# Mutating a minibinder against a bacterial DUF4911 protein

The target is a bacterial DUF4911 domain-containing protein.

Target sequence: MKPEAPGVPVEAGAPFTVESVGSDQLVRLHFFVPRAAVSTTRFILEGYDHLGVQTSEPGSSHVTWTVPAALRPDAEALLADLLTRLR

Starting binder: DKIRKKILREFLKALEKAADSPGFNPPILRAYLRAAFRLRRFITKPADSGELEKLLKKLRKAAASPDVDADEVKNALRRLVRLLRQIFEDNMQ

The predicted pose of the binder on its target:
Amino acid sequence: MKPEAPGVPVEAGAPFTVESVGSDQLVRLHFFVPRAAVSTTRFILEGYDHLGVQTSEPGSSHVTWTVPAALRPDAEALLADLLTRLR
Amino acid sequence: DKIRKKILREFLKALEKAADSPGFNPPILRAYLRAAFRLRRFITKPADSGELEKLLKKLRKAAASPDVDADEVKNALRRLVRLLRQIFEDNMQ
Repeated sequence: MKPEAPGVPVEAGAPFTVESVGSDQLVRLHFFVPRAAVSTTRFILEGYDHLGVQTSEPGSSHVTWTVPAALRPDAEALLADLLTRLR
Repeated sequence: DKIRKKILREFLKALEKAADSPGFNPPILRAYLRAAFRLRRFITKPADSGELEKLLKKLRKAAASPDVDADEVKNALRRLVRLLRQIFEDNMQ
């Protein structure tokens, strides 16, 4: 497994960063939302069947989605859309 | 059994913003509609649940149509937000 720096934007200005994990079988998308929105990001992710799993530390505004690498384009599209609406 | 006010508030804001700036992506719209459908378990009045199901069915059909009019989807999403706010009026306090 080759972990990259967690939670850091891949490119300047990007709304989230991507980390390859599990020998590139999985990706983690790292992003920030207001603490009040953390449960809502999970609520909406669960509407996209089998896309991925959300994790976050209690009280943190840093959120992680772990998804299969094959579904990375779908996950990035959903997350980009969601982040435009939760601000 | 109640939905947390924060989830409901933020979800309805997201739906309202989607109605104001509709970029049409059927899989993403379906994810929002499936999330909205799950709110049924928190509805106490059968008539309200029926109204929600009817509107969501129309939106799912519109999202699957190759000829969908963006303004039609926008208006339907606004109706969905209004309905959910009405149904969950006490939860929005």

Every structure and binding effect described here is predicted by computation, not measured.

1. The first candidate carries A18I, P27K and A35S, and computed binding goes down sharply. In the starting binder, A18, P27 and A35 rest against the target's R85, Y48 and F43, respectively. The mutant has no reliable placement on the target, so the loss can't be traced to any one mutation. The start remains the running best.

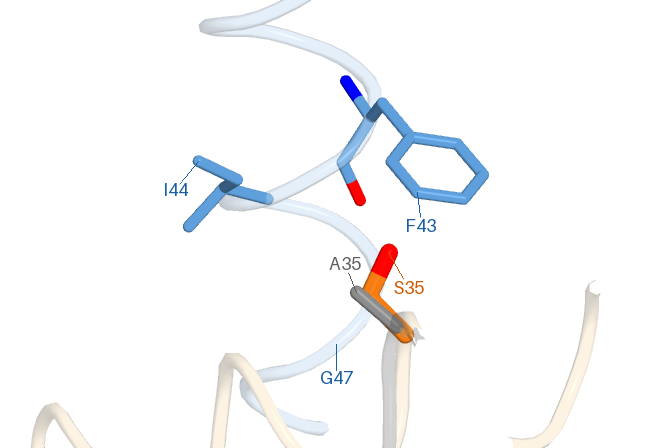
A35S beside target F43, I44 and G47, with the old side chain in gray, the new one in orange and target residues in blue. These views use one predicted model apiece and draw its polar contacts as dashes; the description keeps to bonds found in a majority of the models.

2. With A31V and R34Q, predicted affinity falls steeply. On the binder's second helix, A31 touches target Y48, while R34 lies against target G47 and forms a salt bridge with D49. Glutamine lacks the charge for that bridge, which may matter, but the model finds no convincing complex to inspect. Neither mutation is kept.

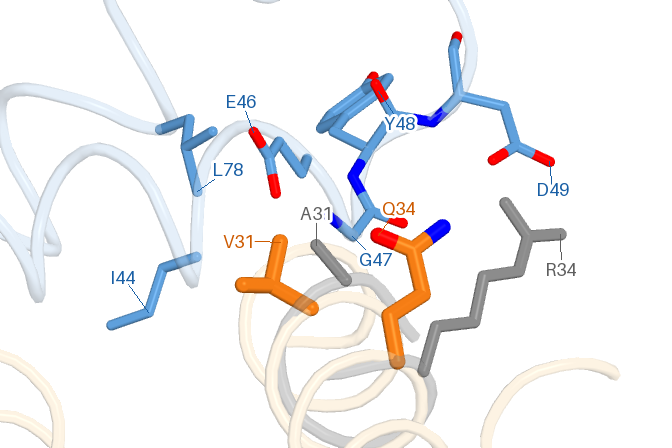
A31V and R34Q near target G47, Y48, D49 and L78.

3. Pairing K6N with A31V makes the modelled interaction stronger. K6, on the first helix, only grazed the target, whereas N6 hydrogen-bonds to the backbone of target A36. Valine's extra methyl groups extend position 31 from target Y48 to G47 and L78 as well. These gains seem to outweigh the loss of P27's contact with target Y48 and of hydrogen bonds from Y32 to target R85 and from R38 to the target's F43 backbone. This becomes the running best, and valine's presence here points suspicion at R34Q in candidate 2.

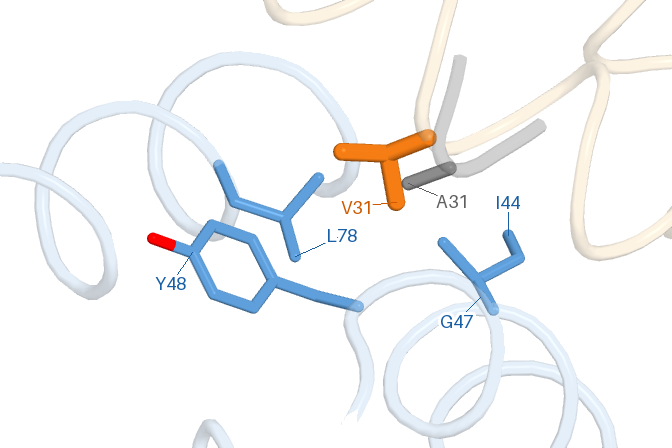
A31V among target I44, G47, Y48 and L78.

4. P27K alone leaves computed binding about the same. The proline no longer has a steady partner, and lysine adds a salt bridge to target D74. Exposed charge pairs often gain little because water competes for both groups, which could be the case here. The mutation is not kept.

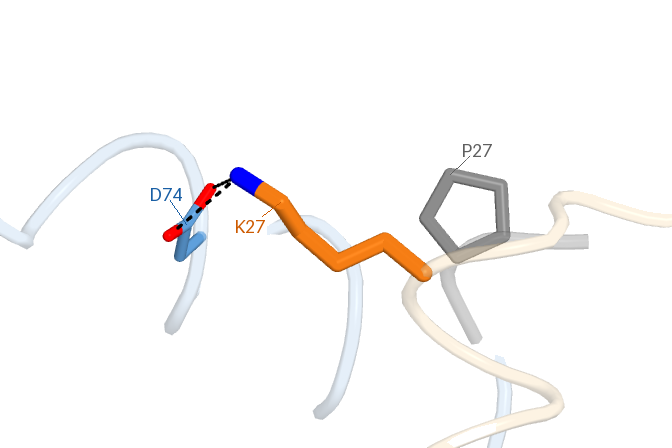
P27K and target D74.

5. The candidate with I3A, F11N and I28V is far less likely to bind, by the model. I3 only brushes target F43, but F11 covers target F43 and I44, and I28 lies against target A77, L78 and D81. No dependable pose emerges. Removing nonpolar surface from both helices at once is a plausible cause, and the running best stands.

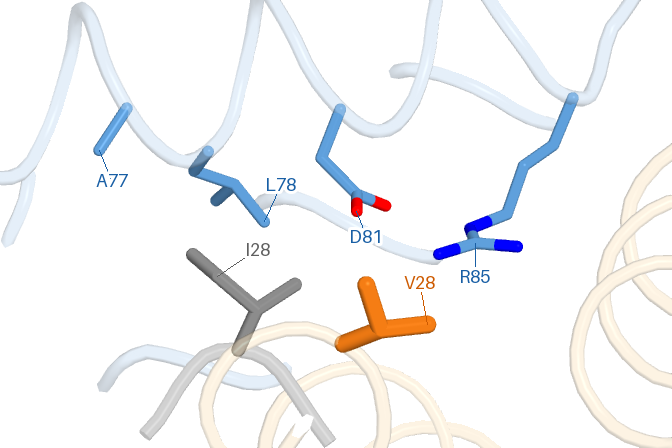
I28V near target A77, L78, D81 and R85.

6. F11H, A14Y and L39N together are strongly disfavored by the calculation, and are dropped. F11 and L39 both meet target F43, and A14 sits against target R85. Histidine and asparagine are more polar partners for a phenyl ring, and tyrosine may be too large for position 14. Without a credible complex, these explanations can't be separated.

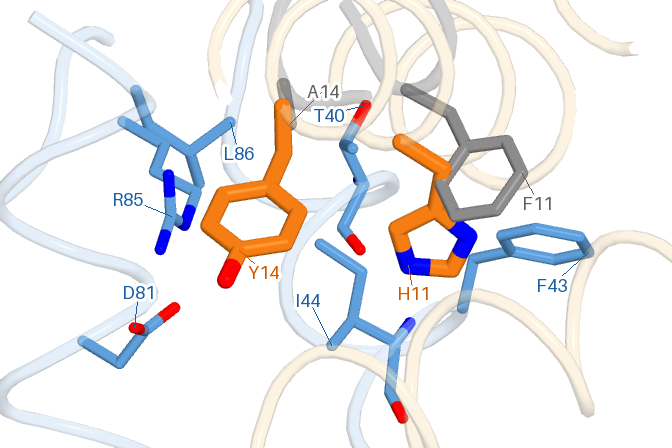
F11H and A14Y near target T40, F43, I44, R85 and L86.

7. A18E, on its own, sends predicted affinity far down. The first helix's A18 touches target R85, so glutamate might look like a natural salt-bridge partner, yet the model can no longer place the binder with confidence. Perhaps this spot suits nonpolar contact with the arginine's stalk, or the nearby target D81 repels the new charge. Alanine stays.

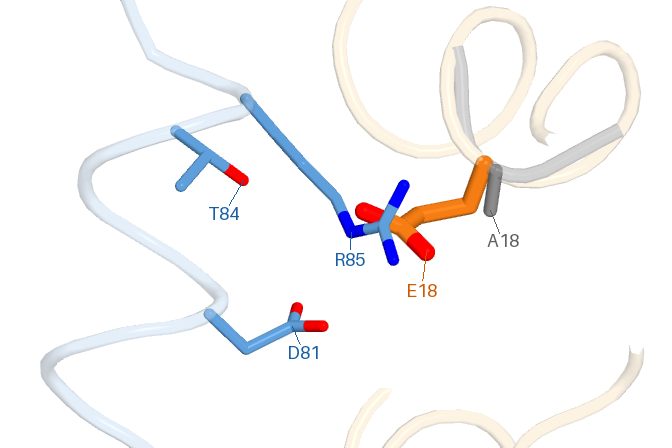
A18E beside target D81, T84 and R85.

8. Under K17Y and R34L, the modelled interaction gets much weaker. K17 lies along target R85 and hydrogen-bonds to the backbone of R85 and R87, while R34 rests on target G47. Both mutations remove a long, positive side chain, and tyrosine probably can't reproduce lysine's bonds. No clear binding mode remains, and both are discarded.

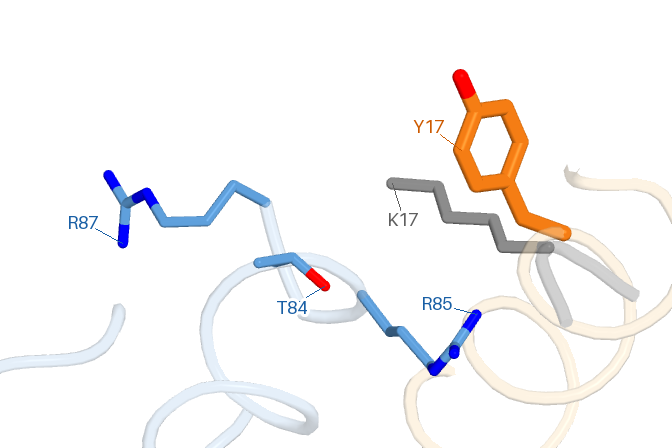
K17Y beside target T84, R85 and R87.

9. The single mutation A35E makes computed binding go down heavily and is not kept. A35 sits on the second helix, directly against target F43. The mutant yields no trustworthy pose, but a reasonable inference is that glutamate pushes a larger, charged group into a snug, largely nonpolar spot.

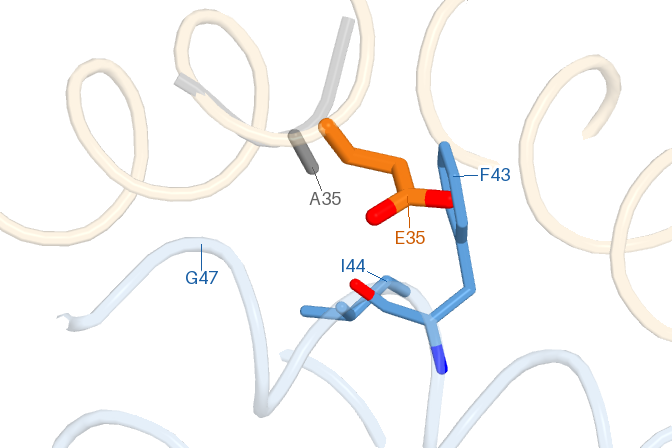
A35E facing target F43, I44 and G47.

10. With N6Y and R38N, the binder is much less likely to bind, by the model. The mutations replace N6, which hydrogen-bonds to the target's A36 backbone, and R38, which forms a salt bridge with target E46. Losing either link could hurt, though the placement is too uncertain to say which does. The running best is unchanged.

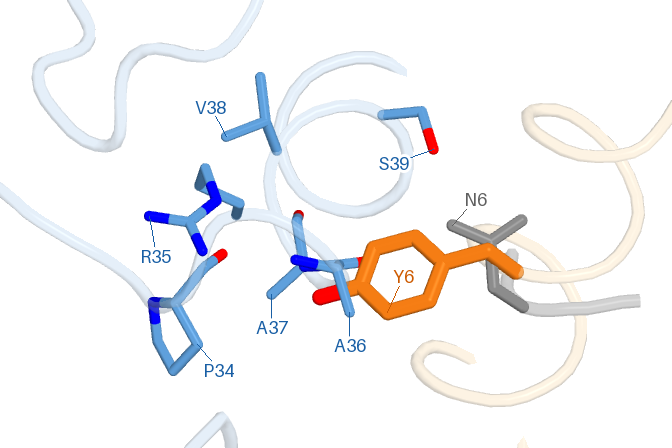
N6Y near target R35, A36, A37 and S39.

11. Next come N6P, A35L and R38T, and predicted affinity falls a long way. The same links to target A36 and E46 are at stake, along with A35's contact with target F43. Proline can also distort a helix, and leucine may crowd position 35. The model settles on no complex, and none of the three is retained.

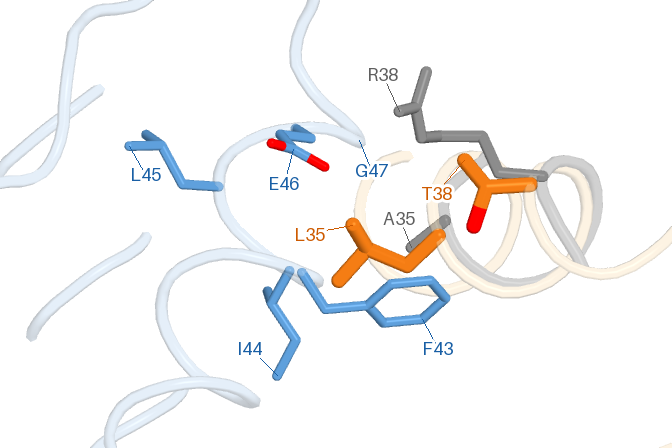
A35L and R38T near target F43, I44, E46 and G47.

12. Combining E10V with A18E is heavily disfavored by the calculation. In the running best, which stays in place, E10 touches target T40 and A18 touches target R85. The mutant has no reliable pose, but A18E did that by itself in candidate 7, so this says little about valine at position 10.

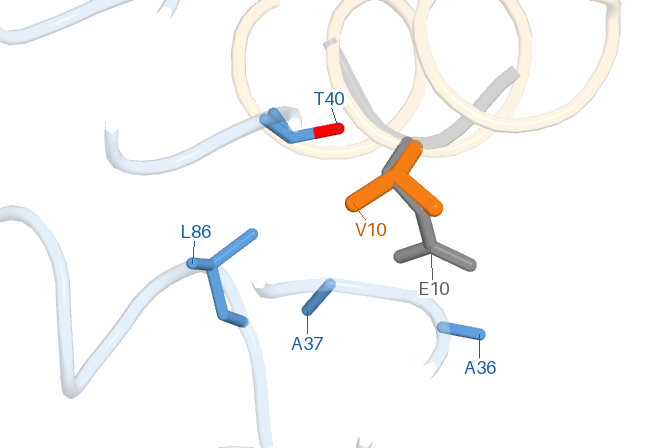
E10V near target A36, A37, T40 and L86.

13. D1S, A14I and P27K go in together, and computed binding goes up. Position 1 has no steady target contact before or after. Where A14 reached only target R85, I14 also meets the nonpolar I44 and L86, and K27 lies against target D74 in a salt bridge. Elsewhere, the K17 backbone and S21 gain hydrogen bonds to target R85, and Y32 settles against target D81. Since P27K alone changed little, isoleucine's fuller packing is the likeliest contributor, though it is not isolated. All three join the running best.

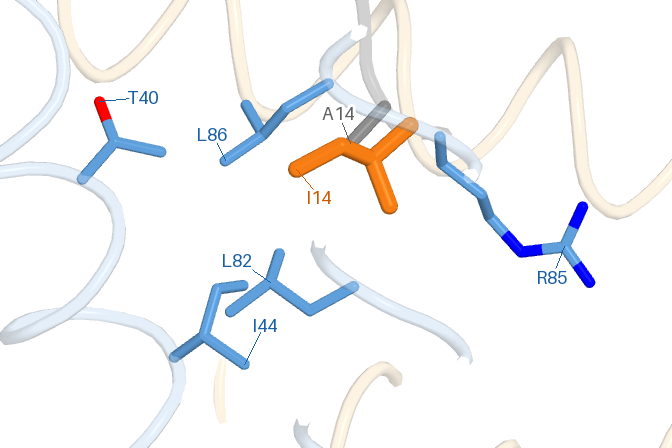
A14I among target T40, I44, L82, R85 and L86.

14. R4Q leaves the modelled interaction essentially unchanged. In this loop position, arginine and glutamine alike make only glancing contact with target S39, so the charge appears to matter little. Arginine is retained.

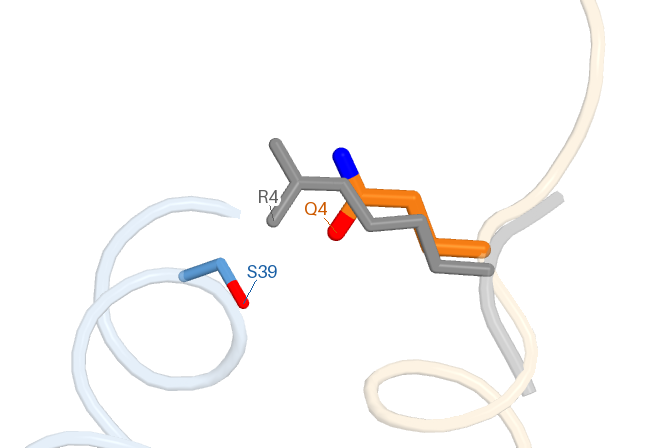
R4Q and target S39.

15. With A35S alone, predicted affinity rises, giving a new running best. Serine sits against target F43 just as alanine did, so the contacts don't explain the gain. Set beside the glutamate and leucine candidates, the result suggests that this position accepts a little polarity if the side chain stays small.

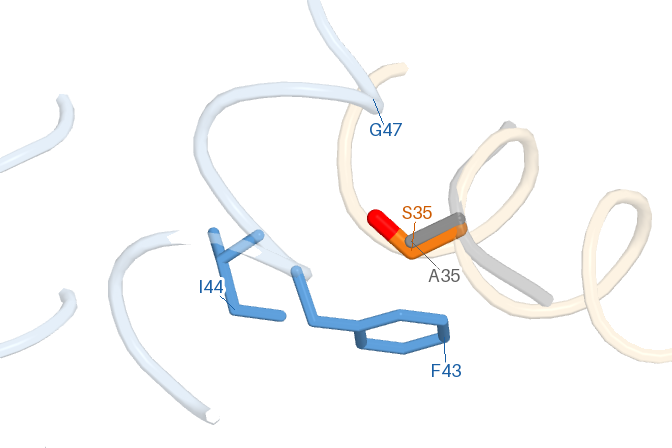
A35S beside target F43, I44 and G47.

16. E10R, Y32N and R38K make the modelled interaction far weaker and are set aside. E10 touches target T40, Y32 lies against target I44 and D81 and hydrogen-bonds to D81, and R38 pairs with target E46. Lysine preserves the charge at 38, but asparagine lacks tyrosine's reach and ring, and arginine reverses the charge at 10. With no convincing pose, any of them could be responsible.

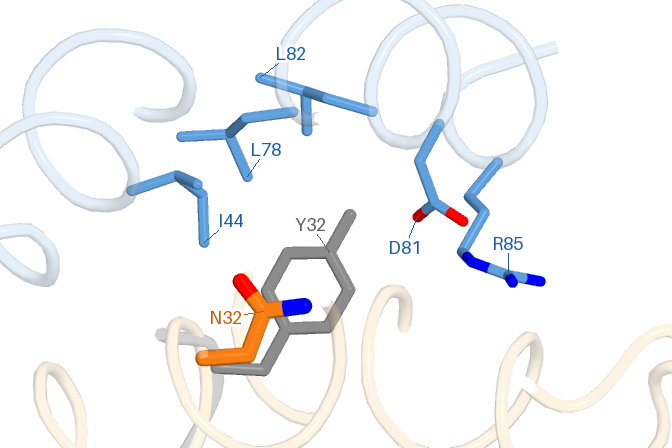
Y32N near target I44, L78, D81, L82 and R85.

17. The pair E10D and A18I is favored by the calculation and becomes the running best. The shorter aspartate keeps its contact with target T40, adds a hydrogen bond to it and also touches target L86. I18 rests on target R85, as alanine did. Meanwhile, the K17 backbone loses its bond to target R85, and K27 no longer lies against target D74. The visible gains are at position 10, but neither mutation is tested alone. All three mutations from candidate 1 are now present, so their effect seems to depend on the surrounding sequence.

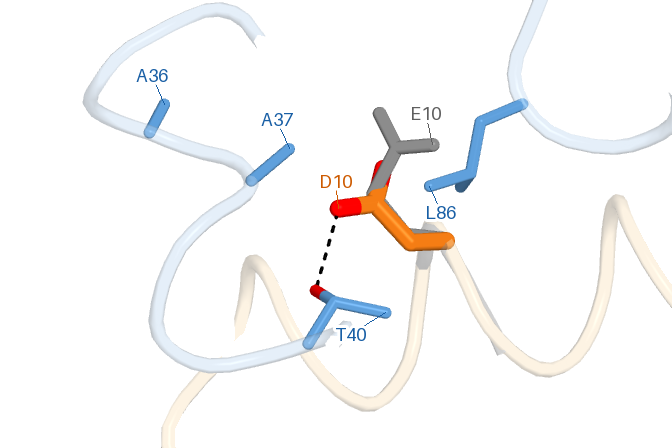
E10D near target A36, A37, T40 and L86.

18. With R34E and L39Y, computed binding goes down drastically. R34 lies on target G47 and forms a salt bridge with D49, which glutamate would be expected to repel. L39 touches target F43, where tyrosine may be too bulky. No reliable complex is available to tell these apart, and both mutations are dropped.

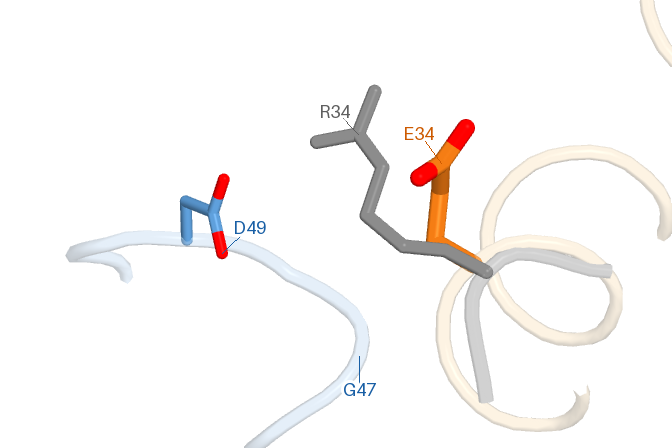
R34E beside target G47 and D49.

The best design overall is candidate 17, which carries D1S, K6N, E10D, A14I, A18I, P27K, A31V and A35S. Its interface is modelled with confidence, and its predicted affinity is far above the start's.

Final binder: SKIRKNILRDFLKILEKIADSPGFNPKILRVYLRSAFRLRRFITKPADSGELEKLLKKLRKAAASPDVDADEVKNALRRLVRLLRQIFEDNMQ

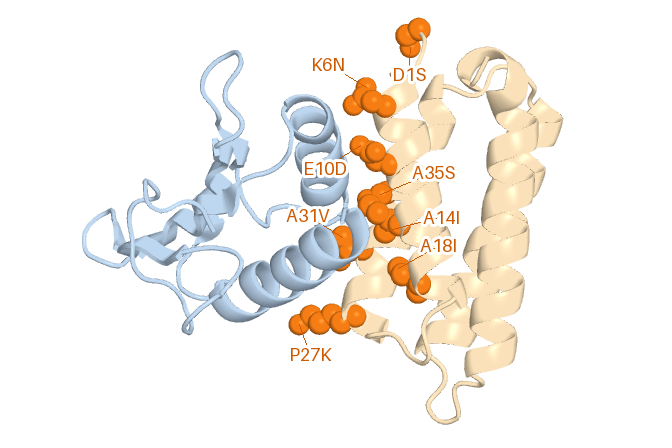
The final complex, with the target in pale blue, the binder in pale orange and side chains that differ from the start as orange spheres.

The predictions favor a binder whose two helices cover the target's F43, I44, L78 and L86 with nonpolar side chains. Binder I7, F11 and L39 surround target F43, I14 reaches target I44 and L86, and I28 and V31 meet target L78. Y32 supplies both a ring against target I44 and a hydrogen bond to target D81. Position 35 does best small, with serine ahead of alanine, and position 18 suits an uncharged side chain against target R85.

Around that core, the favored design has short polar residues at 6 and 10, bonding to target A36, S39 and T40. Lysines at 13 and 17 bond to the backbone at the target's C-terminal end, and arginines at 34 and 38 pair with target D49 and E46. R4's charge and K27's salt bridge seem to matter less.

The clearest thing to avoid is glutamate at 18 or 35, since each sharply lowers computed binding alone. Replacing F11, K17, I28, Y32, R34, R38 or L39 also looks risky, though that evidence comes entirely from candidates with several mutations.